# Reading an antibody interface against a YdcH family protein

The starting design is an antibody Fv set against a largely helical YdcH family protein from Betaproteobacteria.

Target: MNESLHSPQRHLIELRMAHADLDQLIDAAGEQATIDELALKRLKKRRLMLRDQISLLEAELDPPSKA

Starting design: VH: QVQLPESGPRLVKPSETLSLTCSVSGESISAGDRSWTWIRQHPGKGLEWIGNILLPSFPFYSPSLKTRLTISIDTSKNQFYLRLNSATAADTAVYYCARLPFFLLDEFGRLSISAVWGQGTTVTVSS VL: DIVMTQSPLSLPVTPGEPASISCRSSQSLVYNDGRSRLDWYLQKPGQSPQLLIYLASYRFSGVPDRFSGSGSGTYFTLKISRVEAEDVGVYYCMQRLQIQSTFGQGTKVEIK

Backbone model:
Amino acid sequence: MNESLHSPQRHLIELRMAHADLDQLIDAAGEQATIDELALKRLKKRRLMLRDQISLLEAELDPPSKA
Amino acid sequence: QVQLPESGPRLVKPSETLSLTCSVSGESISAGDRSWTWIRQHPGKGLEWIGNILLPSFPFYSPSLKTRLTISIDTSKNQFYLRLNSATAADTAVYYCARLPFFLLDEFGRLSISAVWGQGTTVTVSS
Amino acid sequence: DIVMTQSPLSLPVTPGEPASISCRSSQSLVYNDGRSRLDWYLQKPGQSPQLLIYLASYRFSGVPDRFSGSGSGTYFTLKISRVEAEDVGVYYCMQRLQIQSTFGQGTKVEIK
Repeated sequence: MNESLHSPQRHLIELRMAHADLDQLIDAAGEQATIDELALKRLKKRRLMLRDQISLLEAELDPPSKA
Repeated sequence: QVQLPESGPRLVKPSETLSLTCSVSGESISAGDRSWTWIRQHPGKGLEWIGNILLPSFPFYSPSLKTRLTISIDTSKNQFYLRLNSATAADTAVYYCARLPFFLLDEFGRLSISAVWGQGTTVTVSS
Repeated sequence: DIVMTQSPLSLPVTPGEPASISCRSSQSLVYNDGRSRLDWYLQKPGQSPQLLIYLASYRFSGVPDRFSGSGSGTYFTLKISRVEAEDVGVYYCMQRLQIQSTFGQGTKVEIK
């Protein structure tokens, strides 16, 4: 299988996987006894970027509006 | 072509500190969005996760080792490190550095999964 | 701690025949996205481990399609549809639902 060939549906699945993996890391990092708040905020911004990409692709693949 | 050669002393005396370096080539360790991992394998045994580090402030350790274990990162040298204090013969193993399965984002917003292991280095703890 | 249990621990095979390895976890590996955090590795003799399957069923780049993973929750299977001589080695499942990852004991696959 050639991983460089991605369908939009495969891409959406991968974005959701990446978001979930980052979410797990953020949760674990936030429970550390010593928290680097700036580093944590950078991870959270990256998670938000993935969420935004997911929302855009979801809308493209299954548009929500129908009259 | 990311490579993760391990280096450090092959023989460690009991009670001394086991110290290893993983030198990352082919990508920058300073991106801060992926974990760098240590795994070991005792002679004739299976794989054991030791710990990982995401950023200097975010190390994660195996509970069985965490009282003796420090994992650190030096972004200017593109390296991460393992220190295991108070070594015993039970710490004799092949030590691997690795980047376990992780999604990388390219310049076009395209994700791909990546996983890379070093070649392993044998450390013997013996008098 | 999540305990990973593999079966069998030793698997002699004949080239050309199918092989199946199971992995069971002490608790569900399903995360909030509905996917199980279970990866499969092969360690060939004298080599570092290599990723075969991630998230229970997704084949890593460059892995032949004779390898397939299935299962969800607490029970997982790696199948090799037709074993080749280059497939010998020790197969490991690994959970990464928790940051504190754990490996199964390994399944040694060898030519009989």

Heavy and light chain residues carry the prefixes H: and L:, target residues carry none, and numbering is sequential along each chain. Every structure and binding effect here is computed, not measured.

CDR-H3 lies along the target helix at E14, L15, M17 and A18. The light chain meets the same helix from M17 to A28, with L:R37 and L:R96 forming salt bridges to D21. CDR-H2 covers a mostly nonpolar patch including L25, A29, A39 and L43, while CDR-H1 reaches R46.

## The nonpolar patch and the M17 edge

The first design makes H:F58N, replacing a CDR-H2 ring that rests against A29, D36, A39 and L40. Is this variant predicted to bind less well than the starting design?

Prediction: No, about as well. The asparagine only grazes Q32, and L:Y31 gains a hydrogen bond to the Q24 backbone. The ring appears dispensable despite its broad contact.

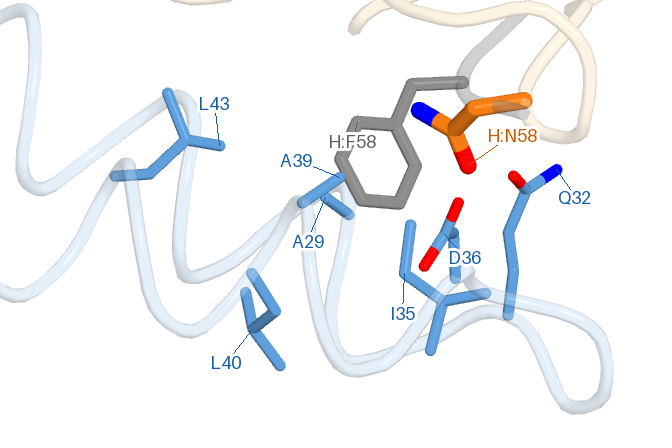
H:F58N near A29, Q32, D36 and A39, with the old side chain gray, the new one orange and target residues blue. These views use one predicted model apiece and draw its polar contacts as dashes; the text counts only contacts that most of the models share.

Assume L:Y58I is introduced instead, where a CDR-L2 tyrosine leans on M17. Is binding predicted to drop?

Prediction: No, it stays level. Isoleucine also reaches M17, although H:F103 loses touch with E14. This contact probably needs no aromatic ring.

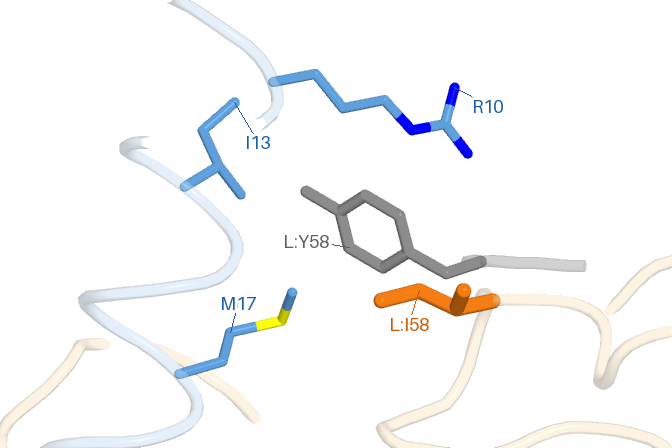
L:Y58I beside R10, I13 and M17.

## The heavy loops and the charged contacts

H:D33 forms a salt bridge with R46, and H:F103 covers E14, M17 and A18. If you try H:D33Y with H:F103A, what do you anticipate?

Prediction: Essentially no change. The tyrosine lies against L43 and R46, while the alanine touches L22 and hydrogen-bonds through its backbone to D21. These new contacts may offset the lost ones.

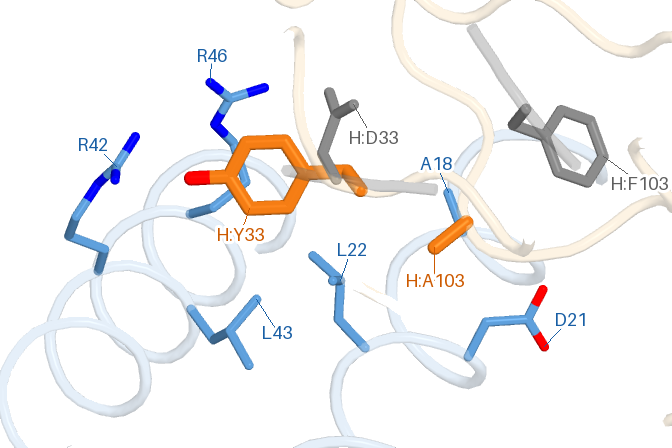
H:F103A and H:D33Y near A18, D21, L22, L43 and R46, with the old binder laid onto the new pose.

H:D33G removes that same salt bridge, and L:Y54D replaces a framework tyrosine just within reach of R10, E14 and M17. What consequence is expected from the pair?

Prediction: Binding becomes weaker. Glycine hardly reaches R46, and the aspartate only brushes M17. Unlike tyrosine, glycine offers nothing in place of the bridge, and a new acid may sit poorly near E14. Either change could be responsible.

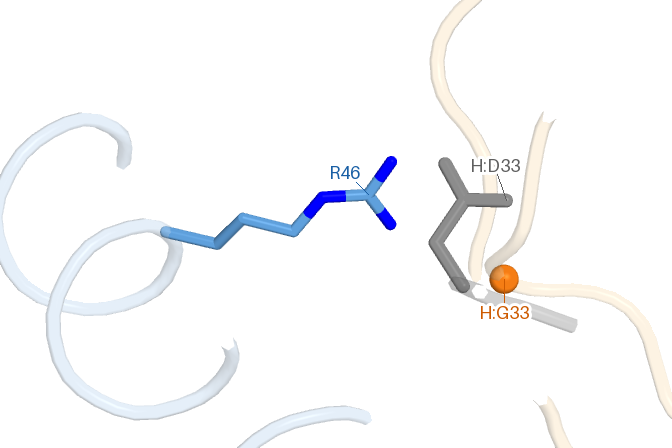
H:D33G beside R46.

H:F58Y adds a hydroxyl to the ring on the nonpolar patch. L:R37V removes a salt bridge to D21 and a hydrogen bond to Q24. Is this variant predicted to bind less well than the best design so far, still the starting one?

Prediction: Yes, far less well. No reliable pose emerges, so new contacts cannot be read. Since H:F58 tolerates asparagine, suspicion falls on the lost arginine, though a poorly placed hydroxyl could also contribute.

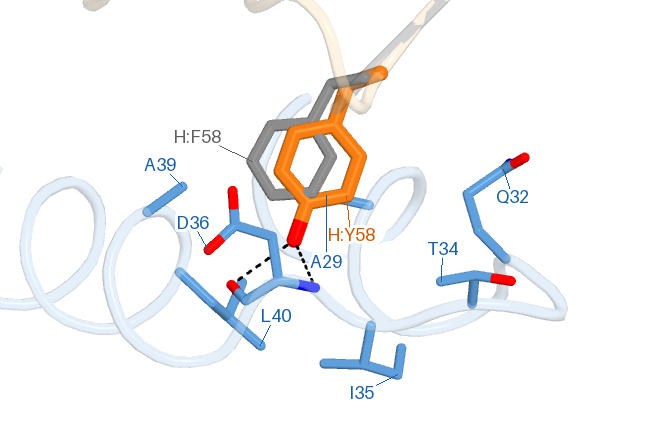
H:F58Y with A29, Q32, D36, A39 and L40.

Assume H:G32I and H:F103Y are introduced together. The CDR-H1 glycine scarcely meets L43, and the phenylalanine spans E14, M17 and A18. Is binding predicted to drop?

Prediction: No, it rises. Isoleucine settles against R42, and tyrosine keeps the old ring's partners. Added packing along the arginine's hydrocarbon stem is a plausible reason, but this design cannot divide the credit. Both changes carry forward into the best design so far.

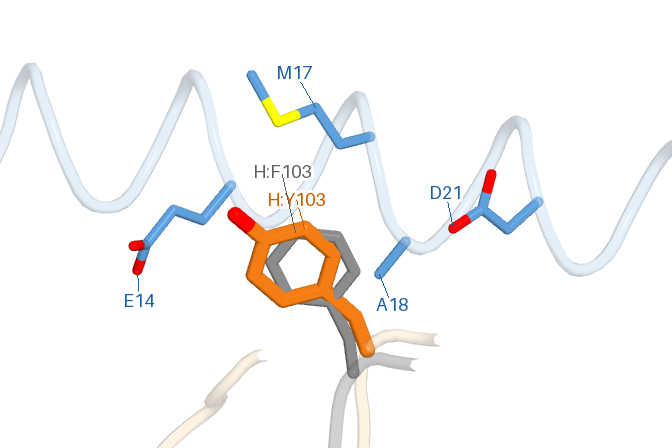
H:F103Y beside E14, M17, A18 and D21.

## CDR-L1 and the acidic residues

L:Y31 now lies against A20 and Q24 and hydrogen-bonds to D23 and D27. If you try L:Y31S together with H:I32G, undoing the isoleucine that meets R42, what do you anticipate?

Prediction: Essentially no change. The serine just skims A20, and the glycine has no lasting contact. The pose shifts, bringing H:L55 onto L43 and H:F60 onto L25. Both changes could be harmless, or their effects could cancel.

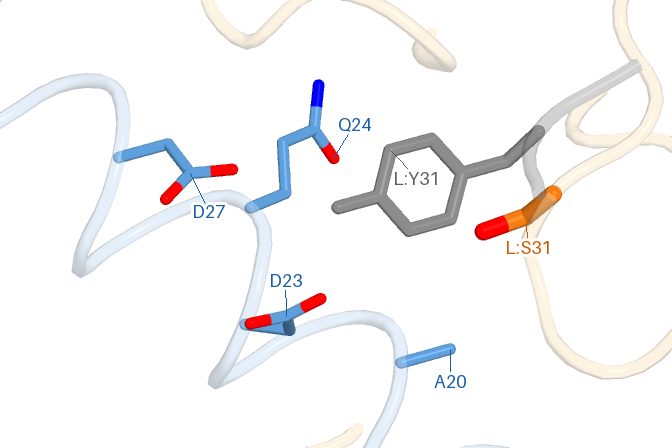
L:Y31S near A20, D23, Q24 and D27.

H:S57 hydrogen-bonds to D36, and L:R35 rests on M17. What consequence is expected from H:S57E with L:R35N?

Prediction: Binding becomes weaker. The glutamate touches D36 and A39, placing one negative charge beside another, while the asparagine loses hold of the target. Repulsion is a likely cause, though the lost M17 contact may matter too.

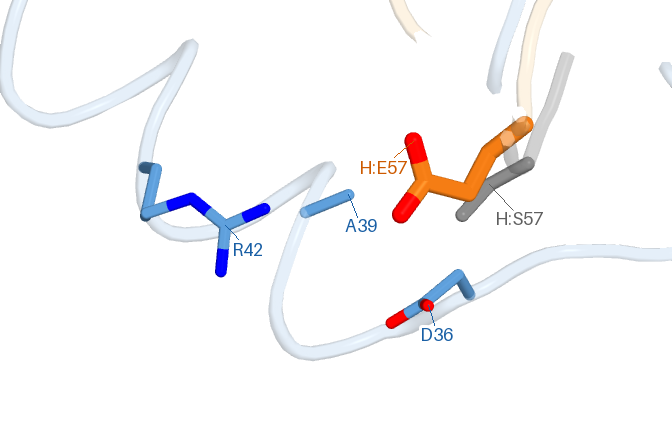
H:S57E beside D36, A39 and R42.

## CDR-H3 and the light chain along the helix

H:F108N changes a CDR-H3 residue with no consistent target contact. Is this variant predicted to bind less well than the best design so far?

Prediction: No, about as well. The asparagine also stays clear of the target, which probably explains the indifference.

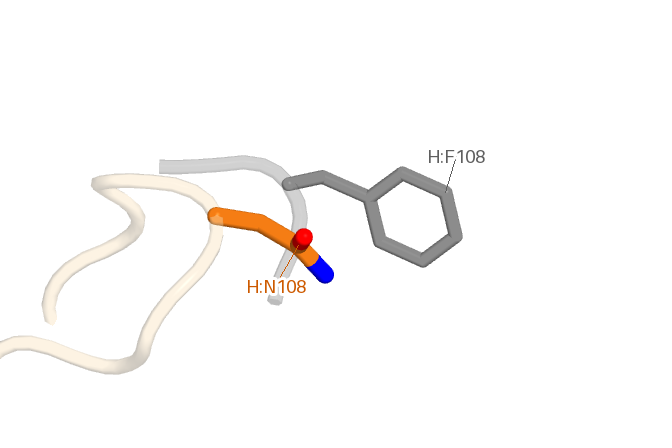
H:F108N, with no target residue close enough to draw.

Assume L:L97V is introduced in CDR-L3, where the leucine's backbone hydrogen-bonds to Q24. Is binding predicted to drop?

Prediction: Yes, it drops. That bond survives, but contacts elsewhere rearrange: H:F102 leaves D21, and H:Y103 trades E14 for D21. The contacts offer no clear explanation, though valine's branching close to the backbone might disturb the loop.

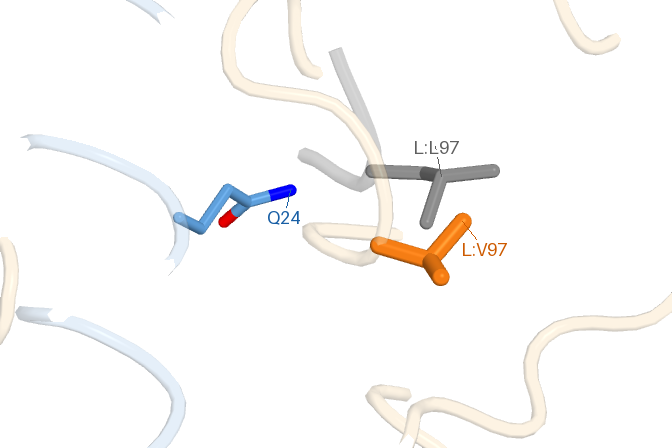
L:L97V beside Q24.

L:L55 in CDR-L2 touches M17. If you try the same substitution here, L:L55V, what do you anticipate?

Prediction: Essentially no change. Valine still meets M17, although L:Y31 loses its bond to D27. A smaller nonpolar side chain seems sufficient against the flexible methionine.

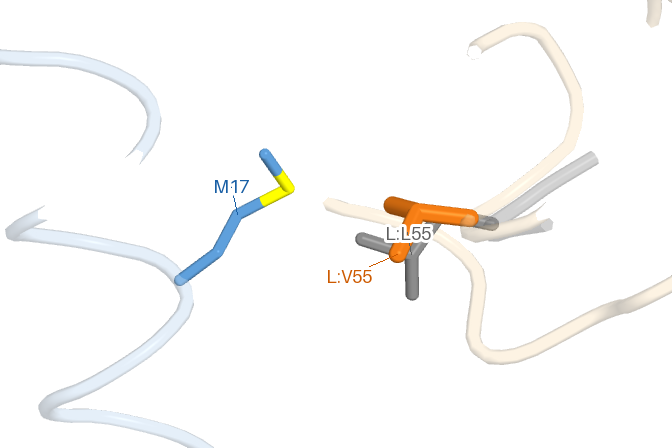
L:L55V beside M17.

H:F102 in CDR-H3 sits against D21 and L25. What consequence is expected from H:F102M?

Prediction: Binding is about unchanged. Methionine keeps L25 and lets go of D21, while H:P56 picks up L43. A long, pliable nonpolar chain can apparently stand in for the ring.

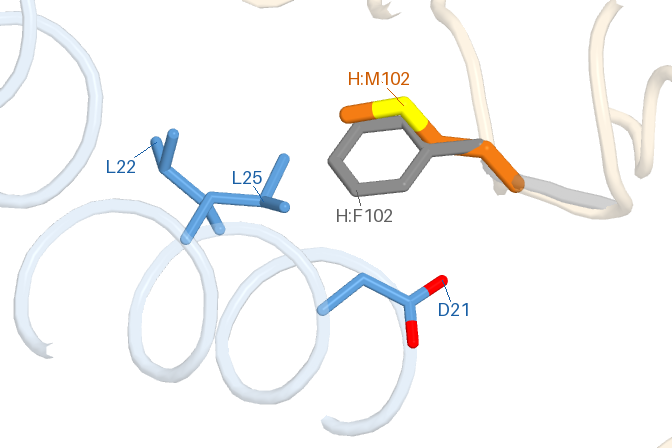
H:F102M near D21, L22 and L25.

## Aromatic side chains across the interface

H:F58R replaces the ring now resting on A29 and A39. L:Y31N replaces the tyrosine that contacts A20, D23, Q24 and D27. Is this variant predicted to bind less well than the best design so far?

Prediction: Yes, far less well. Both new side chains make only glancing contact, the pose shifts, and L:R37 loses its hydrogen bond to Q24. Each ring has been replaced before without a net loss, so the trouble may be a charge at the nonpolar patch, the asparagine itself, or losing both rings together.

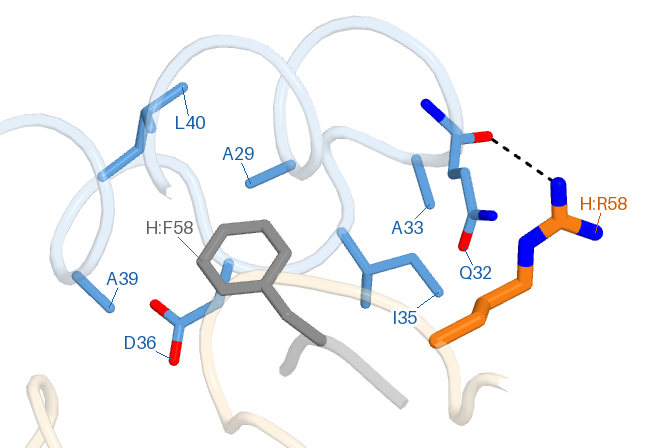
H:F58R near A29, Q32, A33 and A39.

Assume H:F102L is combined with L:N32Y. The phenylalanine contacts D21 and L25, while the asparagine only brushes D23. Is binding predicted to drop?

Prediction: Yes, it drops. Leucine keeps D21 but loses L25, the reverse of methionine, and tyrosine gains no real hold on D23. Reaching L25 may be what counts, though extra bulk in CDR-L1 could also be at fault.

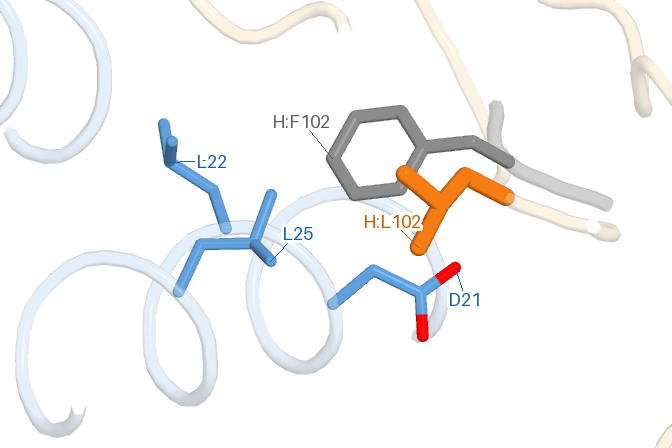
H:F102L near D21, L22 and L25.

If you try L:Y58R, putting a charged side chain where tyrosine meets M17, what do you anticipate?

Prediction: Essentially no change. Arginine also lies against M17, presumably through its hydrocarbon stem. Together with the isoleucine result, this suggests a permissive position.

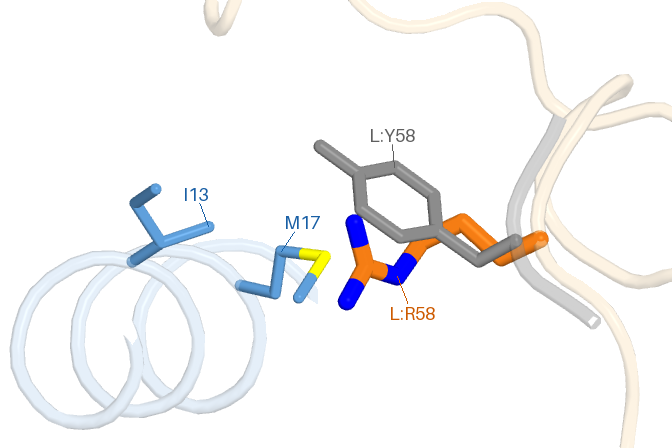
L:Y58R beside I13 and M17.

L:Y31S on its own gives up the tyrosine's packing against A20 and Q24 and its hydrogen bonds to D23 and D27, with H:I32 left in place. What consequence is expected?

Prediction: Binding becomes stronger, and the change is kept. Serine hardly meets A20, but the pose shifts: H:F60 gains L25, H:I113 gains E14 and L:D33 gains R16, while some contacts with E14, M17 and D21 lapse. The smaller side chain may let the antibody seat better. The same change only breaks even alongside H:I32G, which suggests that the isoleucine contributes.

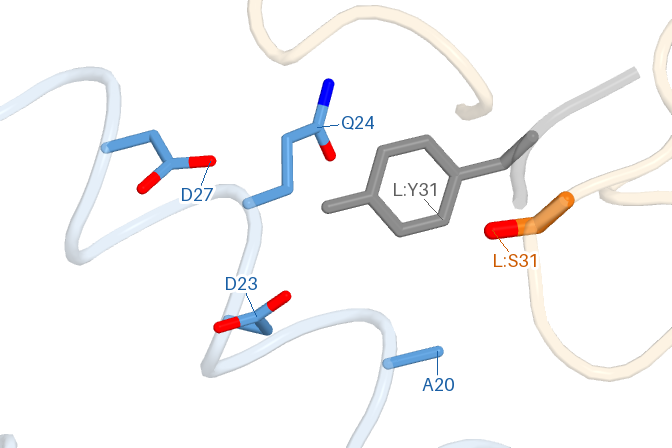
L:Y31S near A20, D23, Q24 and D27.

## What the target wants

The best design overall carries H:G32I, H:F103Y and L:Y31S. It is predicted to bind far better than the start, with moderate confidence in the modelled interface.

Final design: VH: QVQLPESGPRLVKPSETLSLTCSVSGESISAIDRSWTWIRQHPGKGLEWIGNILLPSFPFYSPSLKTRLTISIDTSKNQFYLRLNSATAADTAVYYCARLPFYLLDEFGRLSISAVWGQGTTVTVSS VL: DIVMTQSPLSLPVTPGEPASISCRSSQSLVSNDGRSRLDWYLQKPGQSPQLLIYLASYRFSGVPDRFSGSGSGTYFTLKISRVEAEDVGVYYCMQRLQIQSTFGQGTKVEIK

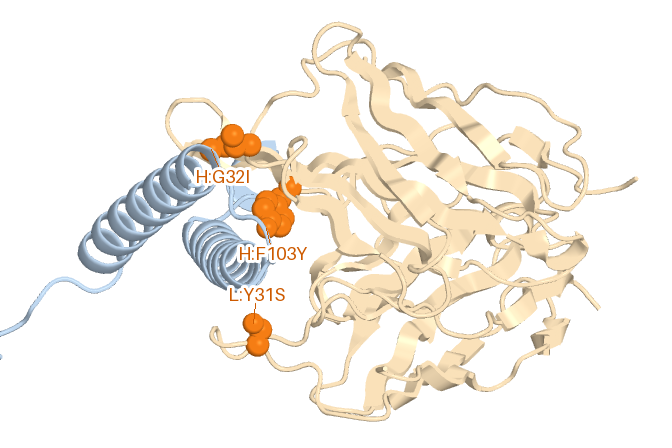
The final complex, with the target pale blue, the binder pale orange and side chains that differ from the start as orange spheres.

The predictions favor nonpolar bulk at H:I32, against R42, L43 and R46, and a small serine at L:S31, even at the cost of hydrogen bonds. They also favor keeping L:L97, whose backbone binds Q24.

In the model, L:R37 and L:R96 supply positive charge for D21, the small polar H:S57 hydrogen-bonds to D36, and L:Y54 hydrogen-bonds to R10 and E14. H:Y103 covers M17 and A18, though its hydroxyl has no demonstrated benefit. H:L54, H:F60 and L:I99 provide nonpolar cover for L25. L:L55, L:Y58 and H:F108 tolerate the substitutions tried.

The predictions argue against L:L97V. More tentatively, because these changes come only in pairs, they discourage acids near D36 or E14, arginine in place of H:F58, leucine in place of H:F102, and removing L:R37.